Client: The site on this target, a carrier domain-containing protein from Actinomycetes, features a serine at the start of a helix, between an aspartate and a leucine. How does our antibody Fv meet it?

The target sequence is MITETAFIQIVRDELALPLAETDLENDFDKVVSWDSLHLLRLIAAVEKETGKRVSVGKLLSERSLRGIYTLLAA

The starting design is VH: EVQLVESGGGLIQPGGSLRLSCAASGLTVSGYDMSWVRQAPGKGLEWVSVILRGGSTLYADSVKGRFTISRDNSKNTLYLQMNSLRAEDTAVYYCARGFLTLDSWGQGTLVTVSS VL: DIQMTQSPSSLSASVGDRVTITCQASQDEVAFFNWYQQKPGKAPKLLIYDADLLHTGVPSRFSGSGSGTDFTFTISSLQPEDIATYYCQQVNIYGMTFGQGTRLEIK

Computed backbone of the complex, before any changes:
């Protein structure tokens, strides 16, 4: 299970998003840089951190990084 | 209802250039990843390019340096500029919404590259 | 440079048959995996995404499974309207690759 601290570090270090867009609470409609490559990179980094395969399809409906974290931490 | 309508296909000689357009309705092009996929007559699907929502682009190796994907947000239109065309570029060209999934497709426009 | 190989390339089956199509990746670099249906003269349409999730409105007779390099698509009871070519697709950070297609015909 990934911790919030580790997840936040991945977001900051691995996704190449502008720092202002890394707030977990932002709706993706307001995160103008966010795209499908960011999601793939995020998932790859989480898999590396946890050693576990992540099901990407259920994450596609999430509207924020917080929502994604909540599903991953469940 | 999402609709994607391709246009700009036609007959062109090898070495020529052509620009395809994909007019979108029911979605804002800048809000999604948008792809081009082609299908040569009687053949399978081949991905060509994507412009990601954030503006980054990826290309299949077979078209790198010759094709350029772009969008005009004021016209809600996706483009594919095709330069240095070759016979093997002959195909129906589809635009599609997405990258991880291609969940809406146009009906395609035919490009024929022949002497 | 990942290749997706579908098997079989074509098949004929009777209405009501169980149909299975497989797709194998040349390398374990698949990040996301989908199945599409293309009926003659039409654009493709998404059936299954993330290996096993049905796209909205897709009949439950369609299913998918698999992970890593080996993926399977199943029609549990073939219907006349399922005449089509089926394509697998992988997506990764470099782009996407389709399989060569499987043409499905009704006997």
């Amino acid at each position: 299970m990934i911790t919030e601290t580790a997840f936040i570090q991945i977001v900051r270090d691995e996704l190449a998003l502008p720092l202002a867009e890394t707030d977990l609470e932002n709706d993706f409609d307001k995160v103008v840089s966010w795209d499908s490559l960011h999601l793939l990179r995020l998932i790859a980094a989480v898999e590396k951190e946890t050693g576990k395969r992540v099901s990407v399809g259920k994450l596609l409906s999430e509207r924020s990084l917080r929502g994604i974290y909540t599903l991953l931490a469940a | 209802e999402v609709q994607l309508v391709e246009s700009g296909g036609g007959l062109i000689q090898p070495g020529g250039s052509l620009r395809l357009s994909c007019a979108a309705s029911g979605l804002t092009v800048s809000g999604y990843d948008m792809s081009w996929v082609r299908q040569a007559p009687g053949k399978g699907l081949e991905w060509v390019s994507v412009i990601l929502r954030g503006g980054s682009t990826l290309y299949a190796d077979s078209v790198k340096g010759r094709f350029t994907i772009s969008r005009d947000n004021s016209k809600n239109t996706l483009y594919l500029q095709m330069n240095s065309l070759r016979a093997e570029d002959t195909a129906v060209y589809y635009c599609a919404r997405g990258f991880l999934t291609l969940d809406s497709w146009g009906q395609g426009t035919l490009v024929t590259v022949s002497s | 440079d990942i290749q997706m190989t579908q098997s079989p390339s074509s098949l004929s089956a009777s209405v009501g048959d169980r149909v299975t199509i497989t797709c194998q990746a040349s390398q374990d670099e698949v990040a996301f995996f989908n199945w599409y249906q293309q009926k003659p003269g039409k654009a493709p349409k998404l059936l299954i995404y993330d290996a096993d999730l049905l796209h909205t409105g897709v009949p439950s007779r369609f299913s998918g499974s698999g992970s890593g390099t080996d993926f399977t698509f199943t029609i549990s009871s073939l219907q006349p309207e399922d005449i089509a070519t089926y394509y697998c697709q992988q997506v990764n950070i470099y782009g996407m690759t389709f399989g060569q297609g499987t043409r499905l015909e009704i006997k």

Consultant: All structures and binding effects here are inferred by computation, not observed. Numbering is sequential along each chain; binder residues carry HC (heavy) or LC (light), and target residues go unprefixed.

That serine, S36, hydrogen-bonds to HC D33 and lies against HC F99 and HC L100. HC R53 bonds to the backbone of F28, V31 and W34. Hydrophobic side chains cover L37, L40, V56 and L60, while LC D50 bonds to S55 and the G57 backbone.

Client: What happens with HC D33K and HC L100F?

Consultant: The variant ranks far lower, with no reliable placement on the target. Lysine removes the carboxylate bonded to S36, and phenylalanine adds bulk where leucine meets S36 and L40. Either could be responsible.

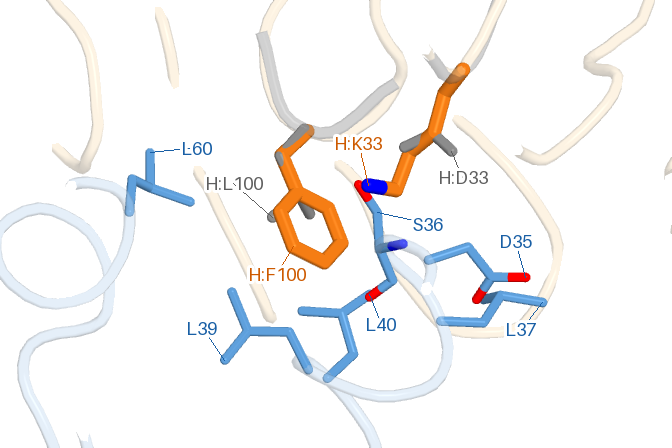
HC D33K and HC L100F overlaid on the earlier pose near S36 and L40, with old side chains gray, new ones orange and target residues blue. Throughout, dashed lines are the polar contacts of just the one model drawn; the description keeps to bonds found in a majority of the models.

Client: And HC G54M, HC L58I and LC L53F?

Consultant: Computed binding goes down. In CDR-H2, methionine lies against S33, W34, D35 and H38 and bonds to D35 through its backbone, where glycine only grazes the loop. Isoleucine keeps the L37 contact, but phenylalanine largely loses G57. HC R53 also loses its F28 bond, so the added contact may come at its neighbours' expense.

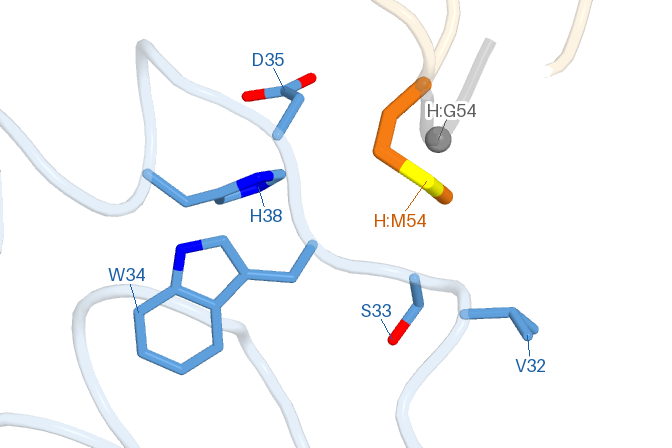
HC G54M beside S33, W34, D35 and H38.

Client: What about HC F99Y, LC D50S and LC L53S?

Consultant: The ranking hardly moves. Tyrosine rests on S36 as phenylalanine does. The CDR-L2 serines give up the bonds to S55 and G57 and most of the packing there. Those contacts may be dispensable, or tyrosine may compensate.

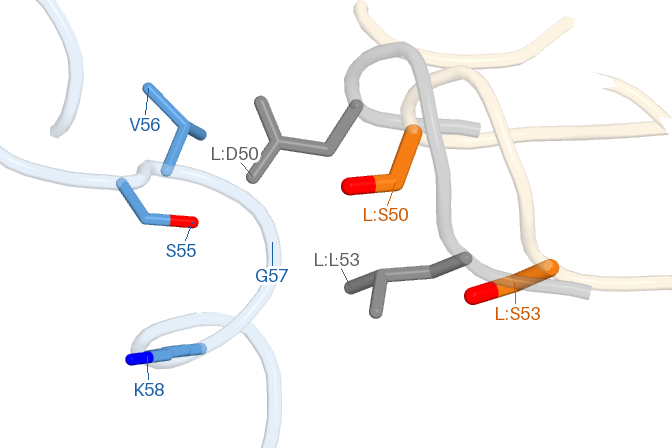
LC D50S and LC L53S near S55, G57 and K58.

Client: How does HC F99D fare?

Consultant: It comes out far behind in the prediction. The CDR-H3 ring that covers S36 becomes a short, charged group that scarcely reaches it, and HC R53 loses its bonds to F28 and V31. The ring probably helps seat the heavy chain.

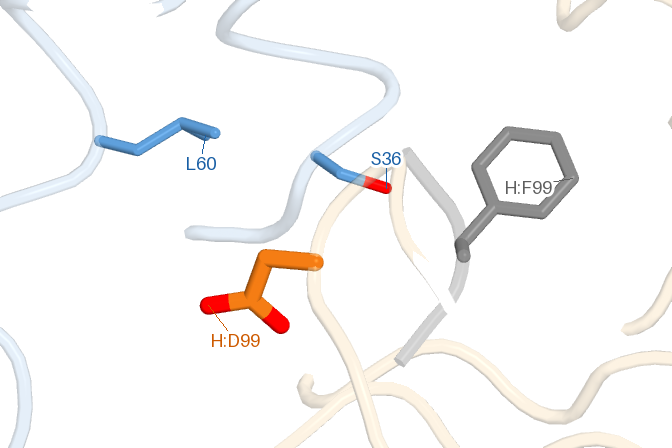
HC F99D near S36 and L60, with the old binder overlaid on the new pose.

Client: Take HC L100Y, LC F32H and LC D50K.

Consultant: This ranks far lower, and no dependable pose emerges. Tyrosine may crowd S36 and L40, histidine brings polarity to V56 and L60, and lysine reverses the charge beside S55. Their effects cannot be separated.

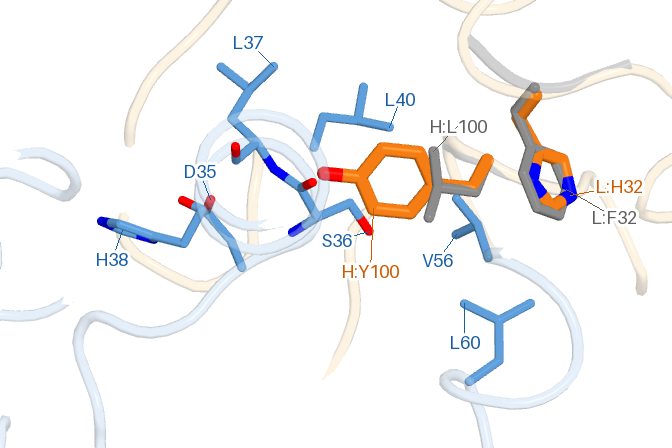
HC L100Y and LC F32H overlaid on the earlier pose near S36, L40, V56 and L60.

Client: What do HC G54S and LC A31S do?

Consultant: The modelled interface improves, and this becomes the current lead. HC S54 fits against S33 and D35 and hydrogen-bonds to D35, a natural partner for a hydroxyl. In CDR-L1, LC S31 settles against L40, which alanine only brushes. Either small addition could supply the gain.

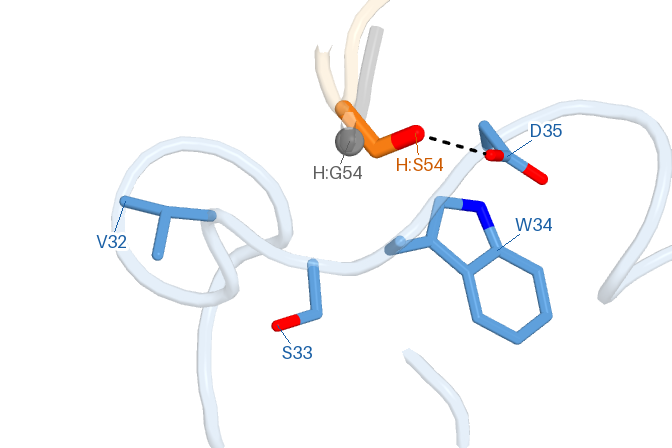
HC G54S beside S33, W34 and D35.

Client: Now HC F99Y, LC F33L and LC I93L?

Consultant: They come out ahead in the prediction, and all are carried forward. Tyrosine covers S36 and L37, where the lead's phenylalanine meets only L37. In CDR-L3, LC L93 reaches L37 and R41 as well as L40, while LC position 33 has no stable contact either way. Fuller coverage of the helix is a plausible reason.

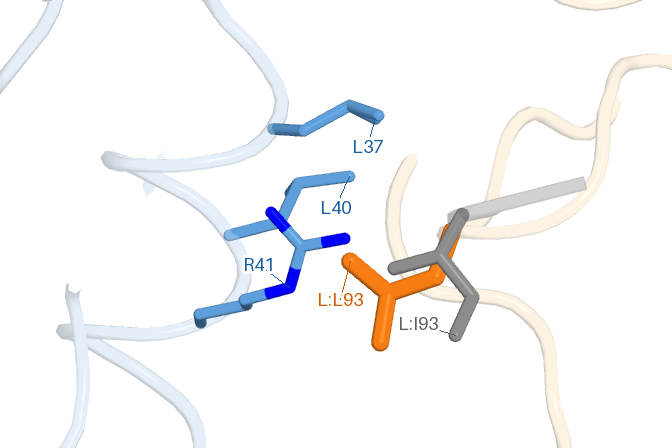
LC I93L facing L37, L40 and R41.

Client: Suppose we revert with HC S54G.

Consultant: Computed binding is about level, so the lead keeps serine. The D35 bond disappears, while HC D33 gains one to the S36 backbone and HC R53 meets V32. The hydroxyl seems optional in this background.

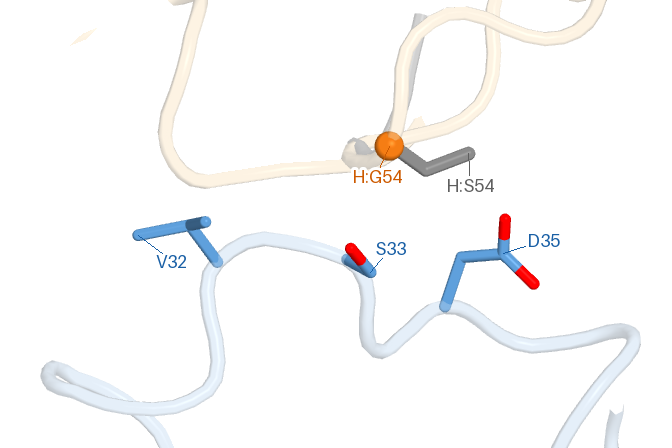
HC S54G near V32, S33 and D35.

Client: And LC F32I?

Consultant: Computed binding goes up, making this the current lead. Phenylalanine spans V56, G57 and L60; isoleucine keeps only V56, and HC L100 now reaches L60. The smaller hydrophobic side chain may let the surfaces fit more closely, despite touching less itself.

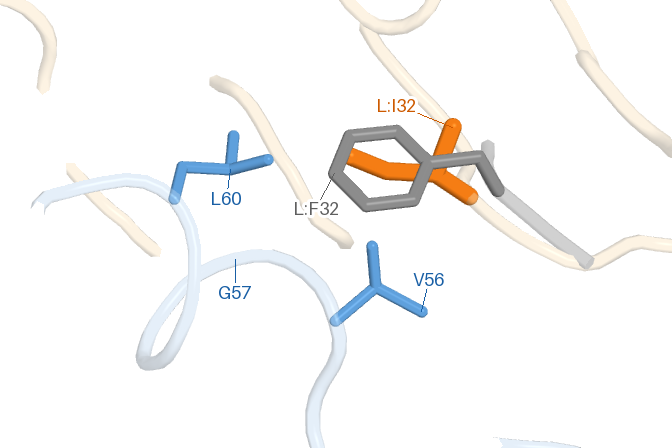
LC F32I beside V56, G57 and L60.

Client: What of HC Y32N, HC T57I and LC L93I?

Consultant: The variant ranks about the same, and the lead stays. Neither heavy-chain position holds a steady target contact before or after. Isoleucine retains L40 but loses L37, with no evident net cost.

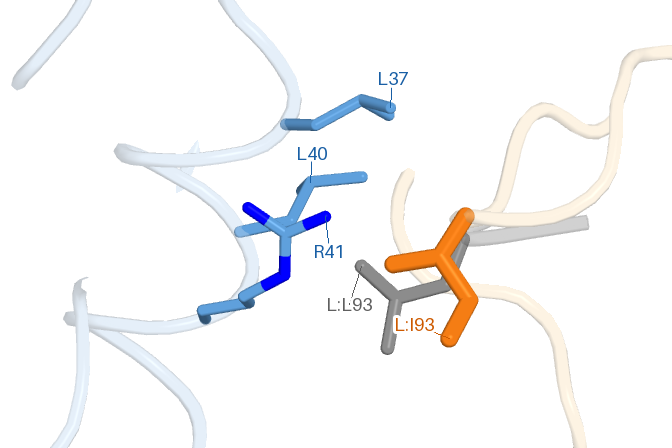
LC L93I near L37, L40 and R41.

Client: How about HC Y99R with LC N92D?

Consultant: The modelled interface deteriorates sharply. Arginine hydrogen-bonds to S36 but gives up the ring's packing on S36 and L37, and HC L58 loses L37 too. LC position 92 stays peripheral, though now charged near L40. Together with HC F99D, this suggests that a charged group is a poor replacement for the ring.

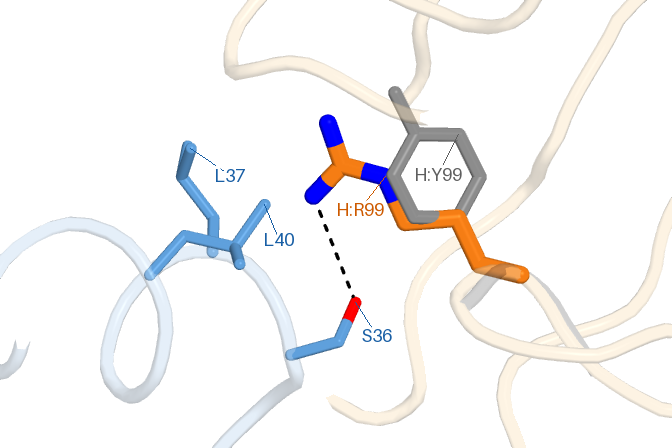
HC Y99R beside S36, L37 and L40.

Client: What comes of LC Y49I and LC L53Q?

Consultant: There is no clear change in the prediction, so neither is kept. Isoleucine only skims G57 and L60, where the framework tyrosine rests. Glutamine keeps leucine's G57 contact but loses K58. This edge appears tolerant.

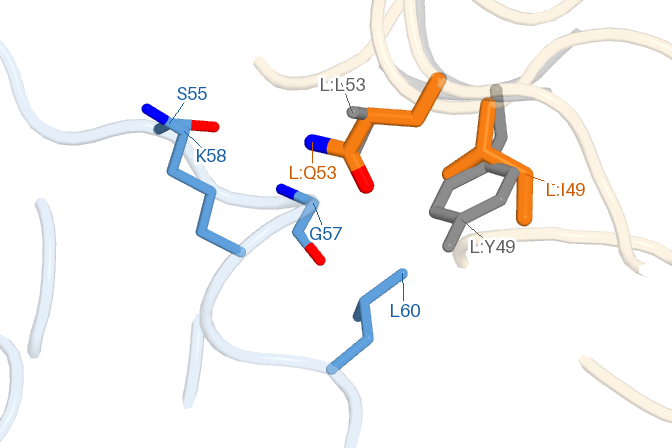
LC Y49I and LC L53Q near G57, K58 and L60.

Client: And LC V91T with LC L93I?

Consultant: They rank roughly alongside the lead, which stands. LC position 91 makes no lasting target contact with either residue. Isoleucine again holds L40 without L37, and HC Y99 slips off L37 too. Either branched hydrophobic residue seems to serve at LC position 93.

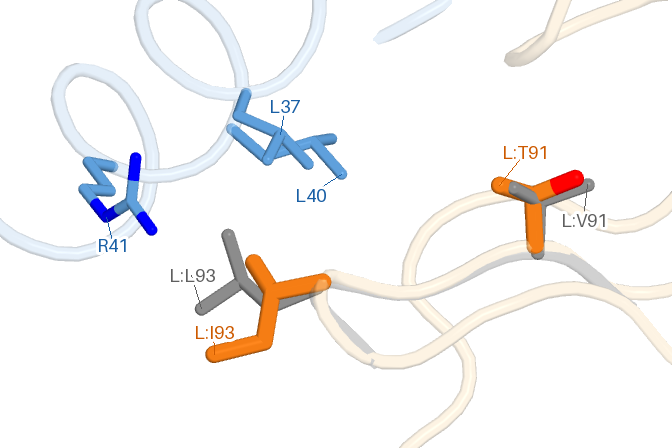
LC V91T and LC L93I near L37, L40 and R41.

Client: What about LC D50E and LC N92Q?

Consultant: Computed binding falls steeply. Glutamate keeps the bonds to S55 and the backbone of V56 and G57, with its packing shifted from G57 to S55 and V56. Glutamine, like asparagine, only grazes L37 and L40. LC S31 loses L40 and LC Y49 loses L60, but other contacts appear. The longer side chains may displace the light chain, though the contacts hardly explain so large a drop.

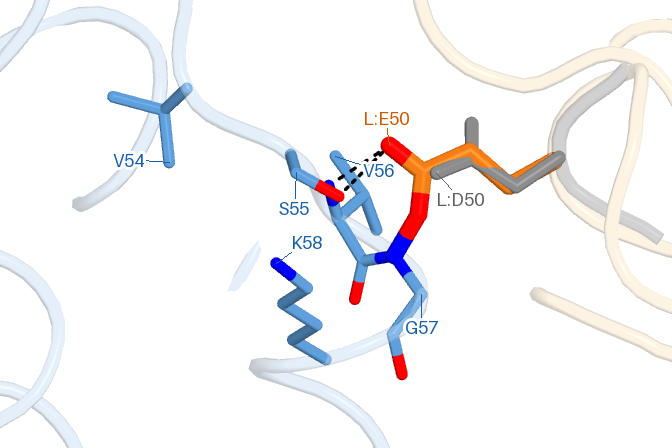
LC D50E beside S55, V56 and G57.

Client: Where does HC S54Q land?

Consultant: Behind the lead in the prediction. Glutamine still meets S33 and D35, but bonds to D35 through its backbone. HC D33 now sits near the like-charged D35, and HC Y99 and LC L93 lose L37. The methionine variant shows the same charge approach, suggesting that long side chains here shift the binder.

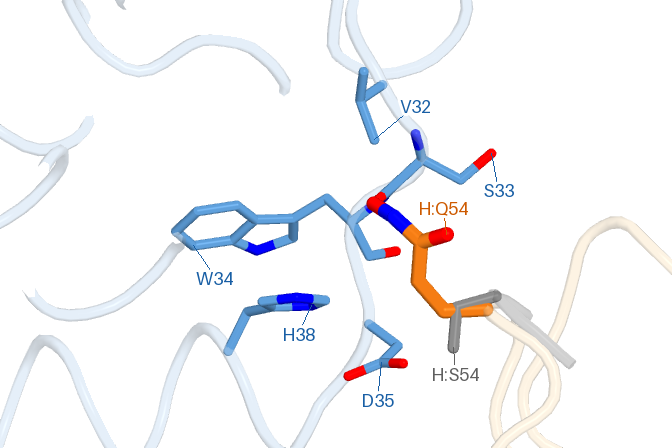
HC S54Q beside S33, W34 and D35.

Client: And HC D33R, HC S56R and LC L53M?

Consultant: The variant ranks far lower, without a trustworthy pose. One arginine replaces the partner of S36, another replaces a serine just touching D35, and methionine replaces the leucine on G57 and K58. The echo of HC D33K casts suspicion on a long, positive residue there, though neither substitution is tested alone.

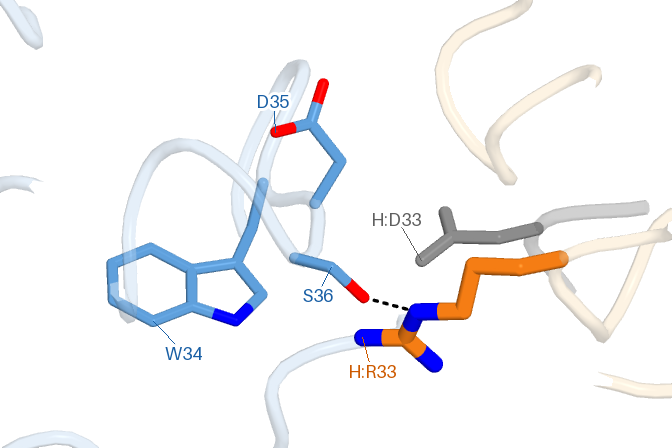
HC D33R near W34, D35 and S36.

Client: Which design is best overall?

Consultant: The lead carrying HC G54S, HC F99Y, LC A31S, LC F32I, LC F33L and LC I93L. It ranks far higher than the start, with a confidently predicted interface.

Its sequence is VH: EVQLVESGGGLIQPGGSLRLSCAASGLTVSGYDMSWVRQAPGKGLEWVSVILRSGSTLYADSVKGRFTISRDNSKNTLYLQMNSLRAEDTAVYYCARGYLTLDSWGQGTLVTVSS VL: DIQMTQSPSSLSASVGDRVTITCQASQDEVSILNWYQQKPGKAPKLLIYDADLLHTGVPSRFSGSGSGTDFTFTISSLQPEDIATYYCQQVNLYGMTFGQGTRLEIK

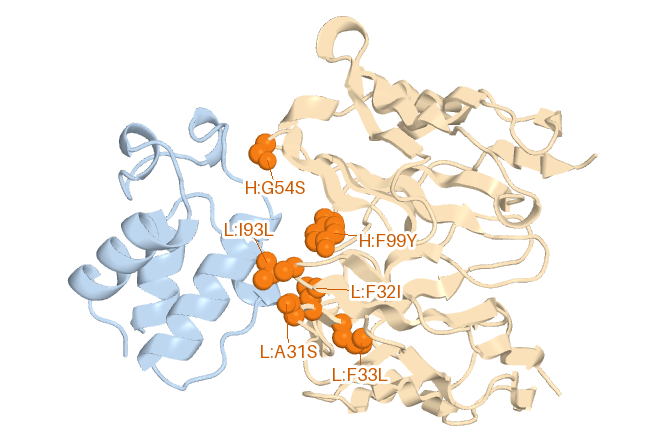
The final complex, with the target pale blue, the binder pale orange and side chains that differ from the start as orange spheres.

Client: So what does this target want from a binder?

Consultant: The predictions favor polar anchors beside compact hydrophobic packing. Around S36, they favor HC D33 as a hydrogen-bond partner, an aromatic ring at HC 99, and HC L100, which also reaches L40 and L60. HC R53 binds the backbone of F28, V31 and W34, and HC L52 and HC L58 cover L37, though none is varied alone. HC 54 suits serine or glycine. On the light chain, isoleucine beats phenylalanine at position 32 against V56, and leucine or isoleucine at 93 covers L40. LC 49 and LC 53 look more forgiving.

The clearest things to avoid are aspartate at HC 99 and glutamine at HC 54. From combined substitutions only, the predictions also caution against positive residues at HC 33 or HC 99, aromatics at HC 100, methionine at HC 54 and longer charged residues at LC 50.